The binder, a nanobody, covered a largely hydrophobic surface of acyl-coenzyme A thioesterase 13 from a flowering plant (Mesangiospermae). This surface consisted of a helix flanked by strands and loops, offering both nonpolar side chains for packing and backbone groups for hydrogen bonding.

Target sequence: MKGIQVDLLEPDRIVCSFKVTPPLPPLLNGGNFMHGGATATLVDLIGSAAILTVGTPSFGVSVEINVSYLDSAYPGEEVEVEAKALRVGKAVGVASVELRKKKTGKIIAQGHHTKYLALASKL

Starting nanobody sequence: QVQLQESGGGLVQPGGSLRLSCAASGSTGSFDITGWYRQDPGKGRELVALIFIFASSAYAGSVKGRFTISRDNAKNTVYLEMSSLKPEDTAVYYCNADPTGHGGGSAYFWGQGTQVTVSS

The predicted pose of the binder on its target:
Amino acid sequence: MKGIQVDLLEPDRIVCSFKVTPPLPPLLNGGNFMHGGATATLVDLIGSAAILTVGTPSFGVSVEINVSYLDSAYPGEEVEVEAKALRVGKAVGVASVELRKKKTGKIIAQGHHTKYLALASKL
Amino acid sequence: QVQLQESGGGLVQPGGSLRLSCAASGSTGSFDITGWYRQDPGKGRELVALIFIFASSAYAGSVKGRFTISRDNAKNTVYLEMSSLKPEDTAVYYCNADPTGHGGGSAYFWGQGTQVTVSS
Repeated sequence: MKGIQVDLLEPDRIVCSFKVTPPLPPLLNGGNFMHGGATATLVDLIGSAAILTVGTPSFGVSVEINVSYLDSAYPGEEVEVEAKALRVGKAVGVASVELRKKKTGKIIAQGHHTKYLALASKL
Repeated sequence: QVQLQESGGGLVQPGGSLRLSCAASGSTGSFDITGWYRQDPGKGRELVALIFIFASSAYAGSVKGRFTISRDNAKNTVYLEMSSLKPEDTAVYYCNADPTGHGGGSAYFWGQGTQVTVSS
């Protein structure tokens, strides 16, 4: 996941991009594509970052991360990650995250990240 | 029981430079995401910069090219190096961090803030 560039940072929205690189060791025989674990990590971190752009009282705790895996991305392809804060209240923050092939716009994955913020607000 | 300490603020002339520090103490070792924020009196808190454990840093448009966020893992410290400072950068600067990573029972905390004043 090295080489992720943040292309846009604005209130309630963050856009990143990176080029898919081969995994260092193959874990399975057919593993020459971007692993689902990397996709989930992006939904986690970039989704959280979108919530944080709104100036929340804390980073919160993740209570749900969901990912729908729709397509694969292969080495040499560029992937664009767009995260948007859908709702950020005092108790709950929700972001959507979408991964697309940058060249074609084809959706690779979609997900949501829900954070519980209320513990910090009670301090 | 993590505590954040911001430091490095002060009075500086336009065009000057400052380096802010956000030091964490307590039971945690590393941060997945650390952010610097700033706030004028009577206004909302504005995100200035984010640093991720394994991605490039991110900056608000108003500071891009002038501010640099960085991390010293050995000291558990995140820095904000500010250059070409403008009167509009005058604010109290806060840091915020997730010292145990995402979602895993992380402590919630803000730093106390450090004042930056840019005036001639």

Residues are numbered sequentially along each chain, not by an antibody scheme. All structures and binding effects described here were predicted by computation, and none was measured.

At the start, the nanobody's first binding loop, CDR1, placed Ile33 against target Leu45, Leu52 and Phe59. CDR2 lay across the helix and the target's N-terminal segment, while Asn96 and Asp98 of CDR3 met target Phe59. Framework residues Tyr37 and Trp110 hydrogen-bonded to the target backbone. This design was the first running best.

## Trial 1: positions 35, 54 and 58

Glycine 35 to proline, phenylalanine 54 to tyrosine and alanine 58 to valine together made the modelled interface deteriorate sharply, and the starting design was retained. Gly35 in CDR1 had made no stable contact. In CDR2, Phe54 had rested on target Met1 and Leu45, and Ala58 on target Val6 and Leu9. The variant could not be placed reliably, leaving its contacts unknown. Proline restricts the backbone, tyrosine adds a polar hydroxyl and valine adds bulk, so any of them could have been responsible.

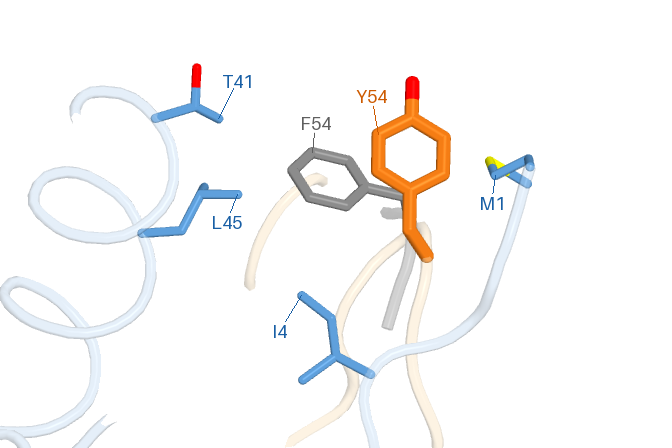
Phenylalanine 54 to tyrosine near target Met1, Ile4 and Leu45, with the old side chain gray, the new one orange and target residues blue. Each close-up shows one of several predicted models, with close polar atoms joined by dashes; only those that persist from model to model count as bonds in the text.

## Trial 2: position 32

Changing aspartate 32 to isoleucine left predicted binding about the same, and the substitution was not kept. Either side chain at this CDR1 position only grazed target Leu45, and binder Trp110 lost its hydrogen bond to the backbone of target Pro57. Placing a hydrophobic residue near another did not by itself create packing.

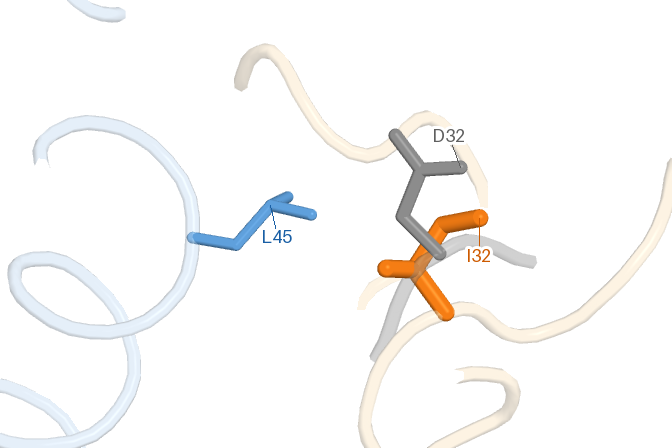
Aspartate 32 to isoleucine beside target Leu45.

## Trial 3: positions 58 and 103

With alanine 58 to leucine and glycine 103 to tyrosine, the nanobody was predicted to bind far more weakly, so both were dropped. Ala58 had fitted against target Val6 and Leu9, while Gly103 in CDR3 had brushed target Val61. No dependable binding arrangement emerged. Both substitutions added considerable volume, which suggested crowding without showing where.

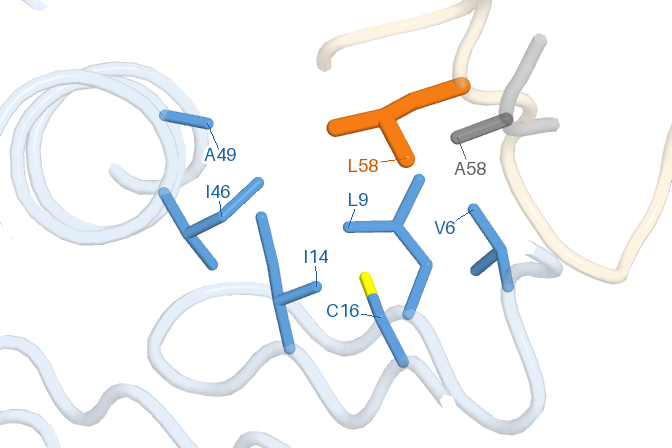
Alanine 58 to leucine among target Val6, Leu9, Ile14 and Ile46.

## Trial 4: positions 58, 98 and 108

This trial combined alanine 58 to threonine, aspartate 98 to tryptophan and tyrosine 108 to histidine, and the modelled interface deteriorated greatly. The running best stood. In its CDR3, Asp98 lay against target Phe59, and Tyr108 skimmed target Ser58, Phe59, Ala120 and Leu123. The variant's placement was too uncertain to interpret. Threonine may have suited the nonpolar target Val6 and Leu9 poorly, or the tryptophan may have lacked room.

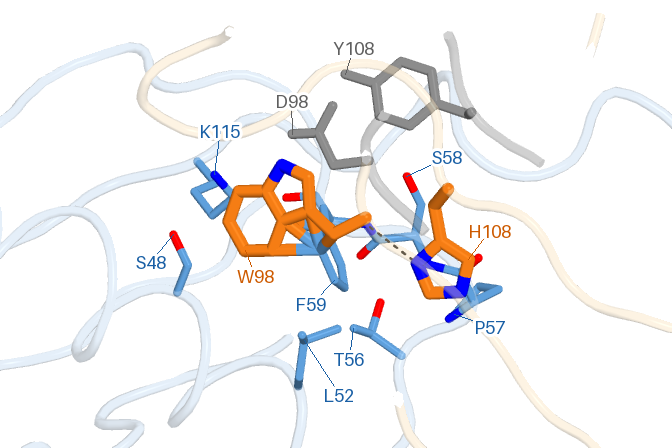
Tyrosine 108 to histidine and aspartate 98 to tryptophan near target Leu52, Pro57, Phe59 and Lys115.

## Trial 5: positions 52, 96 and 98

Phenylalanine 52 to tyrosine, asparagine 96 to glycine and aspartate 98 to threonine gave a variant predicted to bind much more weakly, which was discarded. Phe52 in CDR2 had pressed on Ile46 and Ala49 of the target helix, and the other two residues on target Phe59. Without a trustworthy model of the new complex, burial of a hydroxyl against the helix and lost support for Phe59 both remained plausible explanations.

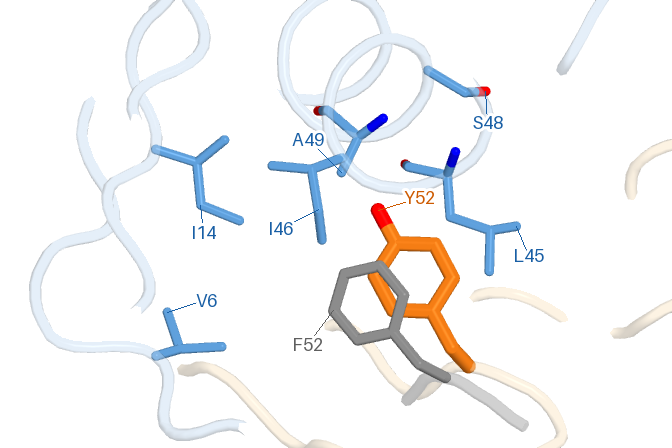
Phenylalanine 52 to tyrosine, with the variant laid onto the earlier design's pose, near target Ile14, Leu45, Ile46 and Ala49.

## Trial 6: positions 33 and 58

After isoleucine 33 to valine and alanine 58 to aspartate, the modelled interface deteriorated severely, and neither was retained. The variant found no convincing position on the target. Shortening Ile33 may have loosened its hold on target Leu45, Leu52 and Phe59. Aspartate would also have put a charge against target Val6 and Leu9, which could not compensate it for shedding water.

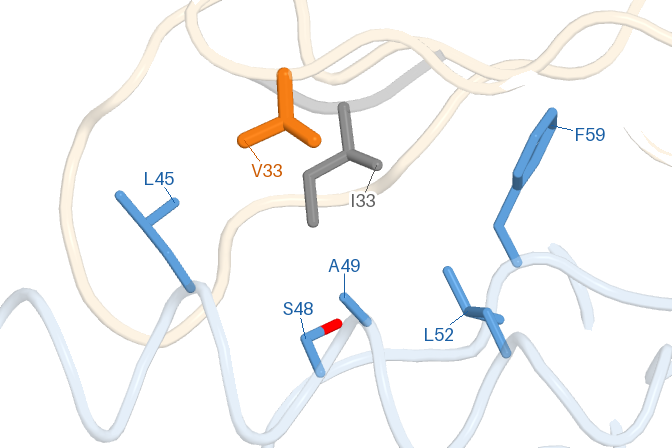
Isoleucine 33 to valine facing target Leu45, Ala49, Leu52 and Phe59.

## Trial 7: position 56

Serine 56 to glycine made no appreciable difference to predicted binding, so serine stayed. This CDR2 residue had hydrogen-bonded to the backbone of target Ile4 and Val6, and glycine still bonded to Ile4 through its own backbone. Nearby, contact with target Leu45 passed from binder Phe54 to Phe52. The surviving link to Ile4 may explain why the side chain was dispensable.

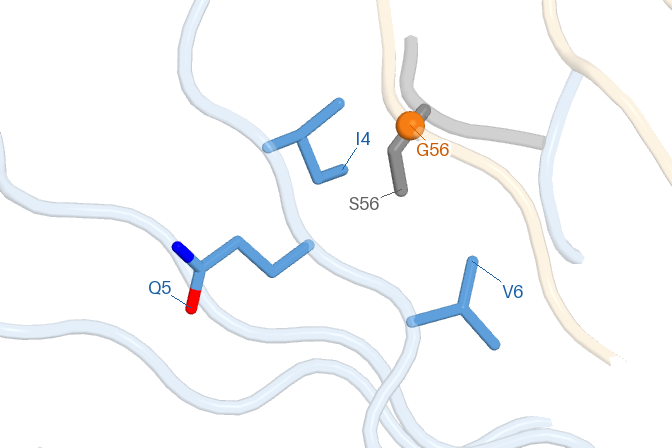
Serine 56 to glycine alongside target Ile4, Gln5 and Val6.

## Trial 8: position 108

Tyrosine 108 to tryptophan left the modelled interface about as favorable as before and was not adopted. Where tyrosine had made only glancing contacts, tryptophan settled against target Ile51, Leu52, Pro57, Lys115 and Leu117. However, the nanobody shifted, and its Asp98 lost its packing against target Phe59. The rearrangement apparently offset the local gain, a reason to inspect the whole interface after any substitution.

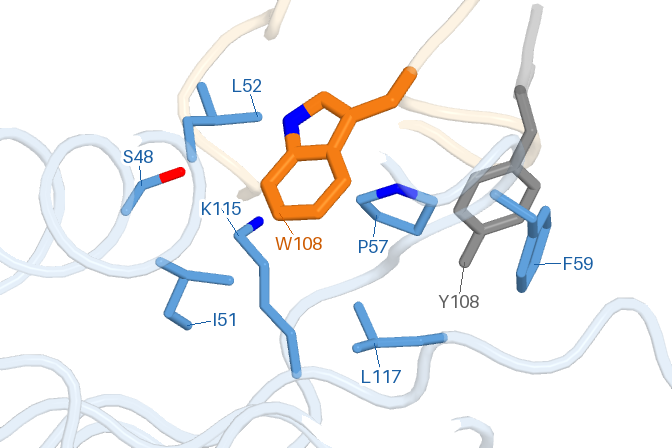
Tyrosine 108 to tryptophan among target Ile51, Leu52, Pro57, Lys115 and Leu117.

## Trial 9: position 103

With glycine 103 to alanine, predicted binding was essentially unchanged, and the starting design remained the running best. Glycine had lightly touched target Val61, whereas alanine made no lasting contact, suggesting that this touch contributed little.

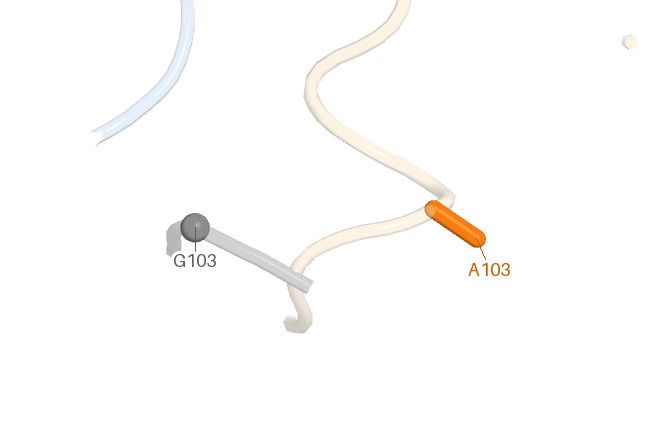
Glycine 103 to alanine, with the old binder laid onto the new pose and no target residue close enough to draw.

## Trial 10: position 57

Serine 57 to threonine improved the modelled interface, and this variant became the running best. Both side chains at this CDR2 position only grazed target Val6, and binder Ile33 lost its packing against target Leu45, so the contacts did not explain the gain. Threonine's branched side chain favors an extended backbone and might have steadied the segment.

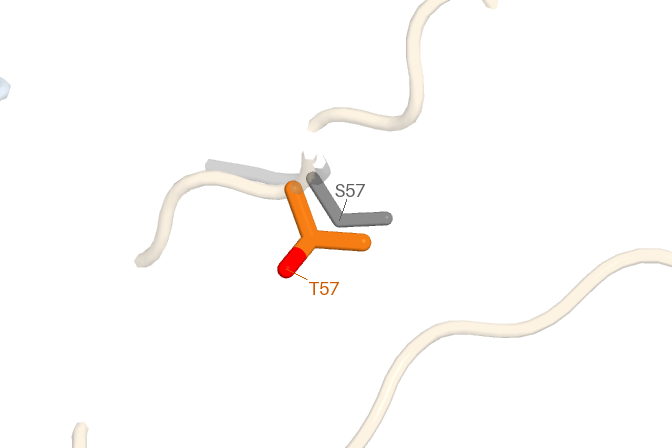
Serine 57 to threonine, with no target residue near enough to be shown.

## Trial 11: position 54

On changing phenylalanine 54 to alanine, the nanobody was predicted to bind more weakly, so phenylalanine was kept. The ring had spanned target Met1 and Leu45, but alanine reached only Met1. Binder Ile33 and Phe52 picked up contact with Leu45, while Phe52 lost target Ile14. These adjustments seemingly could not replace the ring's nonpolar surface.

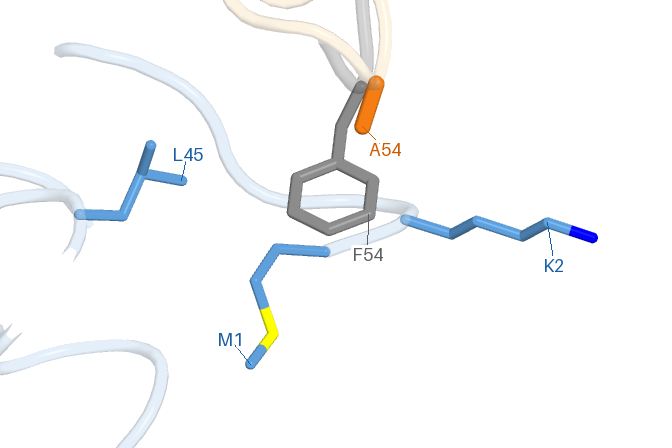
Phenylalanine 54 to alanine near target Met1, Lys2 and Leu45.

## Trial 12: positions 56 and 100

Serine 56 to threonine and threonine 100 to lysine produced a design predicted to bind more tightly, and both were carried forward. Thr56 preserved serine's hydrogen bond to the backbone of target Ile4 and added packing against Ile4 and Gln5. Position 100 in CDR3 had no persistent contact before or after. Elsewhere, binder Phe52 lost target Val6, and binder Trp110 lost its hydrogen bond to target Pro57. Threonine's extra methyl group offered the more visible explanation, although it was not tested alone.

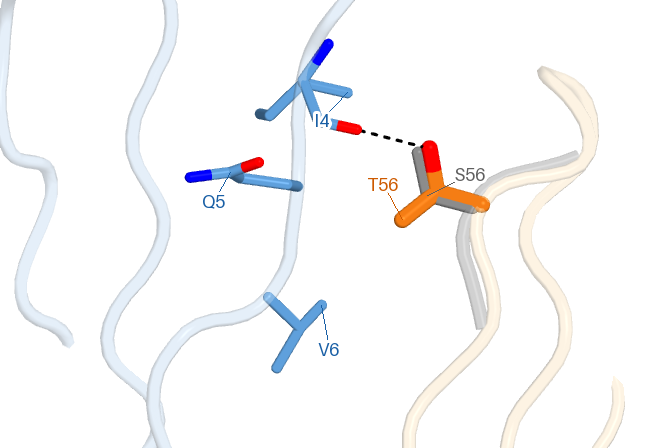
Serine 56 to threonine alongside target Ile4, Gln5 and Val6.

## Trial 13: positions 30 and 107

Serine 30 to proline with alanine 107 to glutamate had little effect on the modelled interface, and the running best stayed. Neither position, in CDR1 and CDR3 respectively, engaged the target consistently in either design, which probably explained the tolerance of such different chemistry.

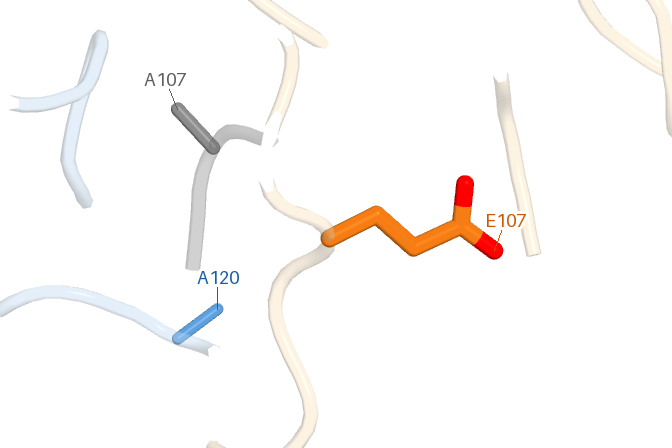
Alanine 107 to glutamate near target Ala120, with the old binder laid onto the new pose.

## Trial 14: positions 106 and 108

After serine 106 to proline and tyrosine 108 to arginine, predicted binding held roughly level, and neither was kept. Position 106 in CDR3 stayed out of regular contact, while arginine gave up tyrosine's faint contacts with target Phe59 and Ser121. As in trial 8, the side chain at 108 appeared to matter little to the outcome.

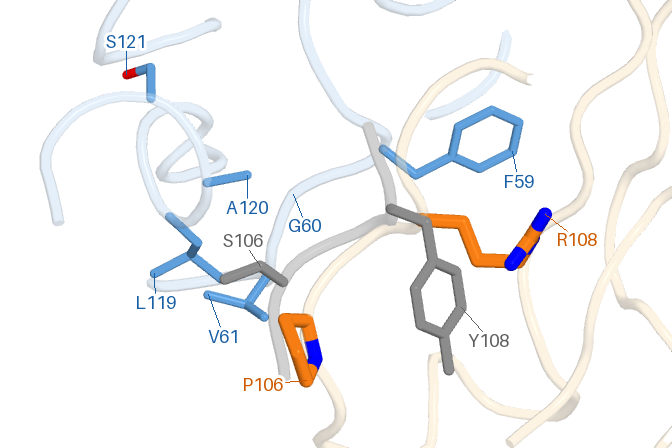
Tyrosine 108 to arginine and serine 106 to proline near target Phe59, Val61, Ala120 and Ser121.

## Trial 15: positions 58, 59 and 107

Alanine 58 to glycine, tyrosine 59 to valine and alanine 107 to methionine together improved the modelled interface, giving a new running best. Glycine only skimmed target Val6 and Leu9, where alanine had packed, but binder Leu50 now rested against Leu9. Binder Val59, like the tyrosine before it, just reached Leu9. Met107 brushed target Ser58 and Phe59, whereas alanine had made no stable contact. Removing the methyl group at 58 may have let CDR2 settle differently, though no single substitution could be credited.

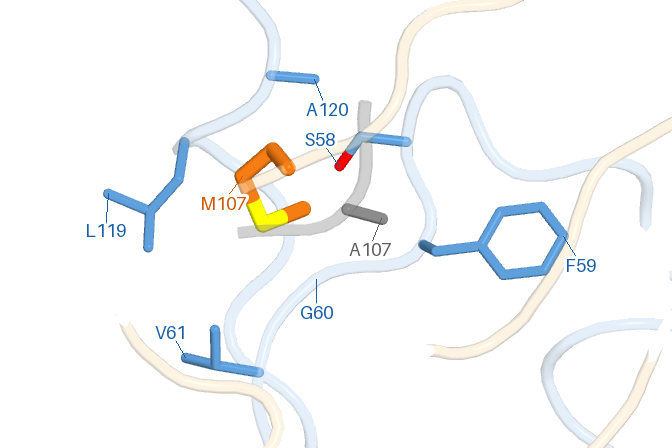
Alanine 107 to methionine near target Ser58, Phe59, Val61 and Leu119.

## Trial 16: positions 52 and 59

With phenylalanine 52 to valine and valine 59 to phenylalanine, the design was predicted to bind far more weakly and was set aside. Phe52 had contacted target Ile14, Leu45, Ile46 and Ala49, of which valine retained only Leu45. Binder position 59 remained marginal to target Leu9. Binder Ile33 and Tyr37 gained packing against target Leu45 and Leu52 respectively, while binder Phe54 lost target Ile4. Losing the ring at 52 was the likelier cause, although the pair was not separated.

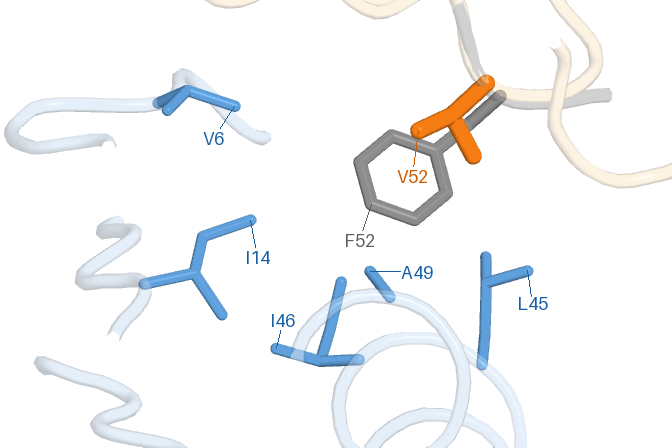
Phenylalanine 52 to valine among target Ile14, Leu45, Ile46 and Ala49.

## What the predictions favored

The best design overall came from trial 15 and was predicted to bind far more tightly than the start. It carried Thr56, Thr57, Gly58, Val59, Lys100 and Met107.

Final nanobody sequence: QVQLQESGGGLVQPGGSLRLSCAASGSTGSFDITGWYRQDPGKGRELVALIFIFATTGVAGSVKGRFTISRDNAKNTVYLEMSSLKPEDTAVYYCNADPKGHGGGSMYFWGQGTQVTVSS

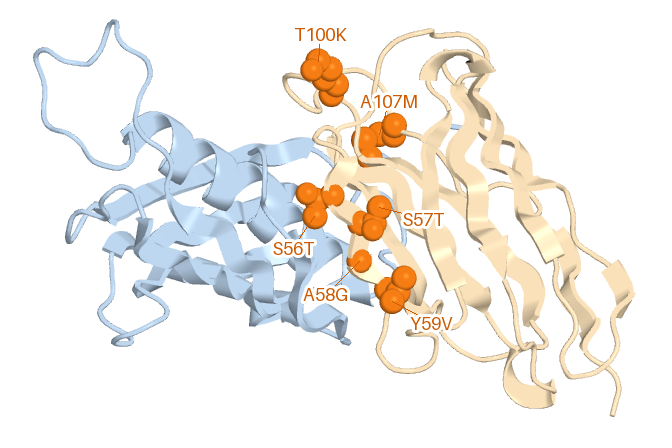
The whole final complex, with the target pale blue, the binder pale orange and side chains that differ from the start as orange spheres.

In this confidently modelled complex, hydrophobic side chains carried the center of the interface. Binder Phe52 covered the helix and target Ile14, Phe54 met target Met1, Ile4 and Leu45, and Ile33 lay against target Ser48, Ala49 and Leu52. Binder Leu47 and Leu50 shared target Leu9. Around them, binder Tyr37, Thr56 and Trp110 hydrogen-bonded to the target backbone. In CDR3, Asn96 and Asp98 supported target Phe59, Asp98 formed a salt bridge with target Lys115, and Phe109 met target Lys122 and Leu123.

The predictions favored keeping phenylalanine at binder positions 52 and 54, with the cleanest evidence at 54. They also favored a compact residue at 56 that could both hydrogen-bond and pack, threonine at 57, and glycine or alanine at 58. Every variant with a larger residue at 58 fared far worse, as did those altering Ile33, Asn96 or Asp98, although always alongside other substitutions. The changes to avoid therefore appeared to be shrinking the aromatic rings, crowding position 58 and disturbing the binder residues around target Phe59.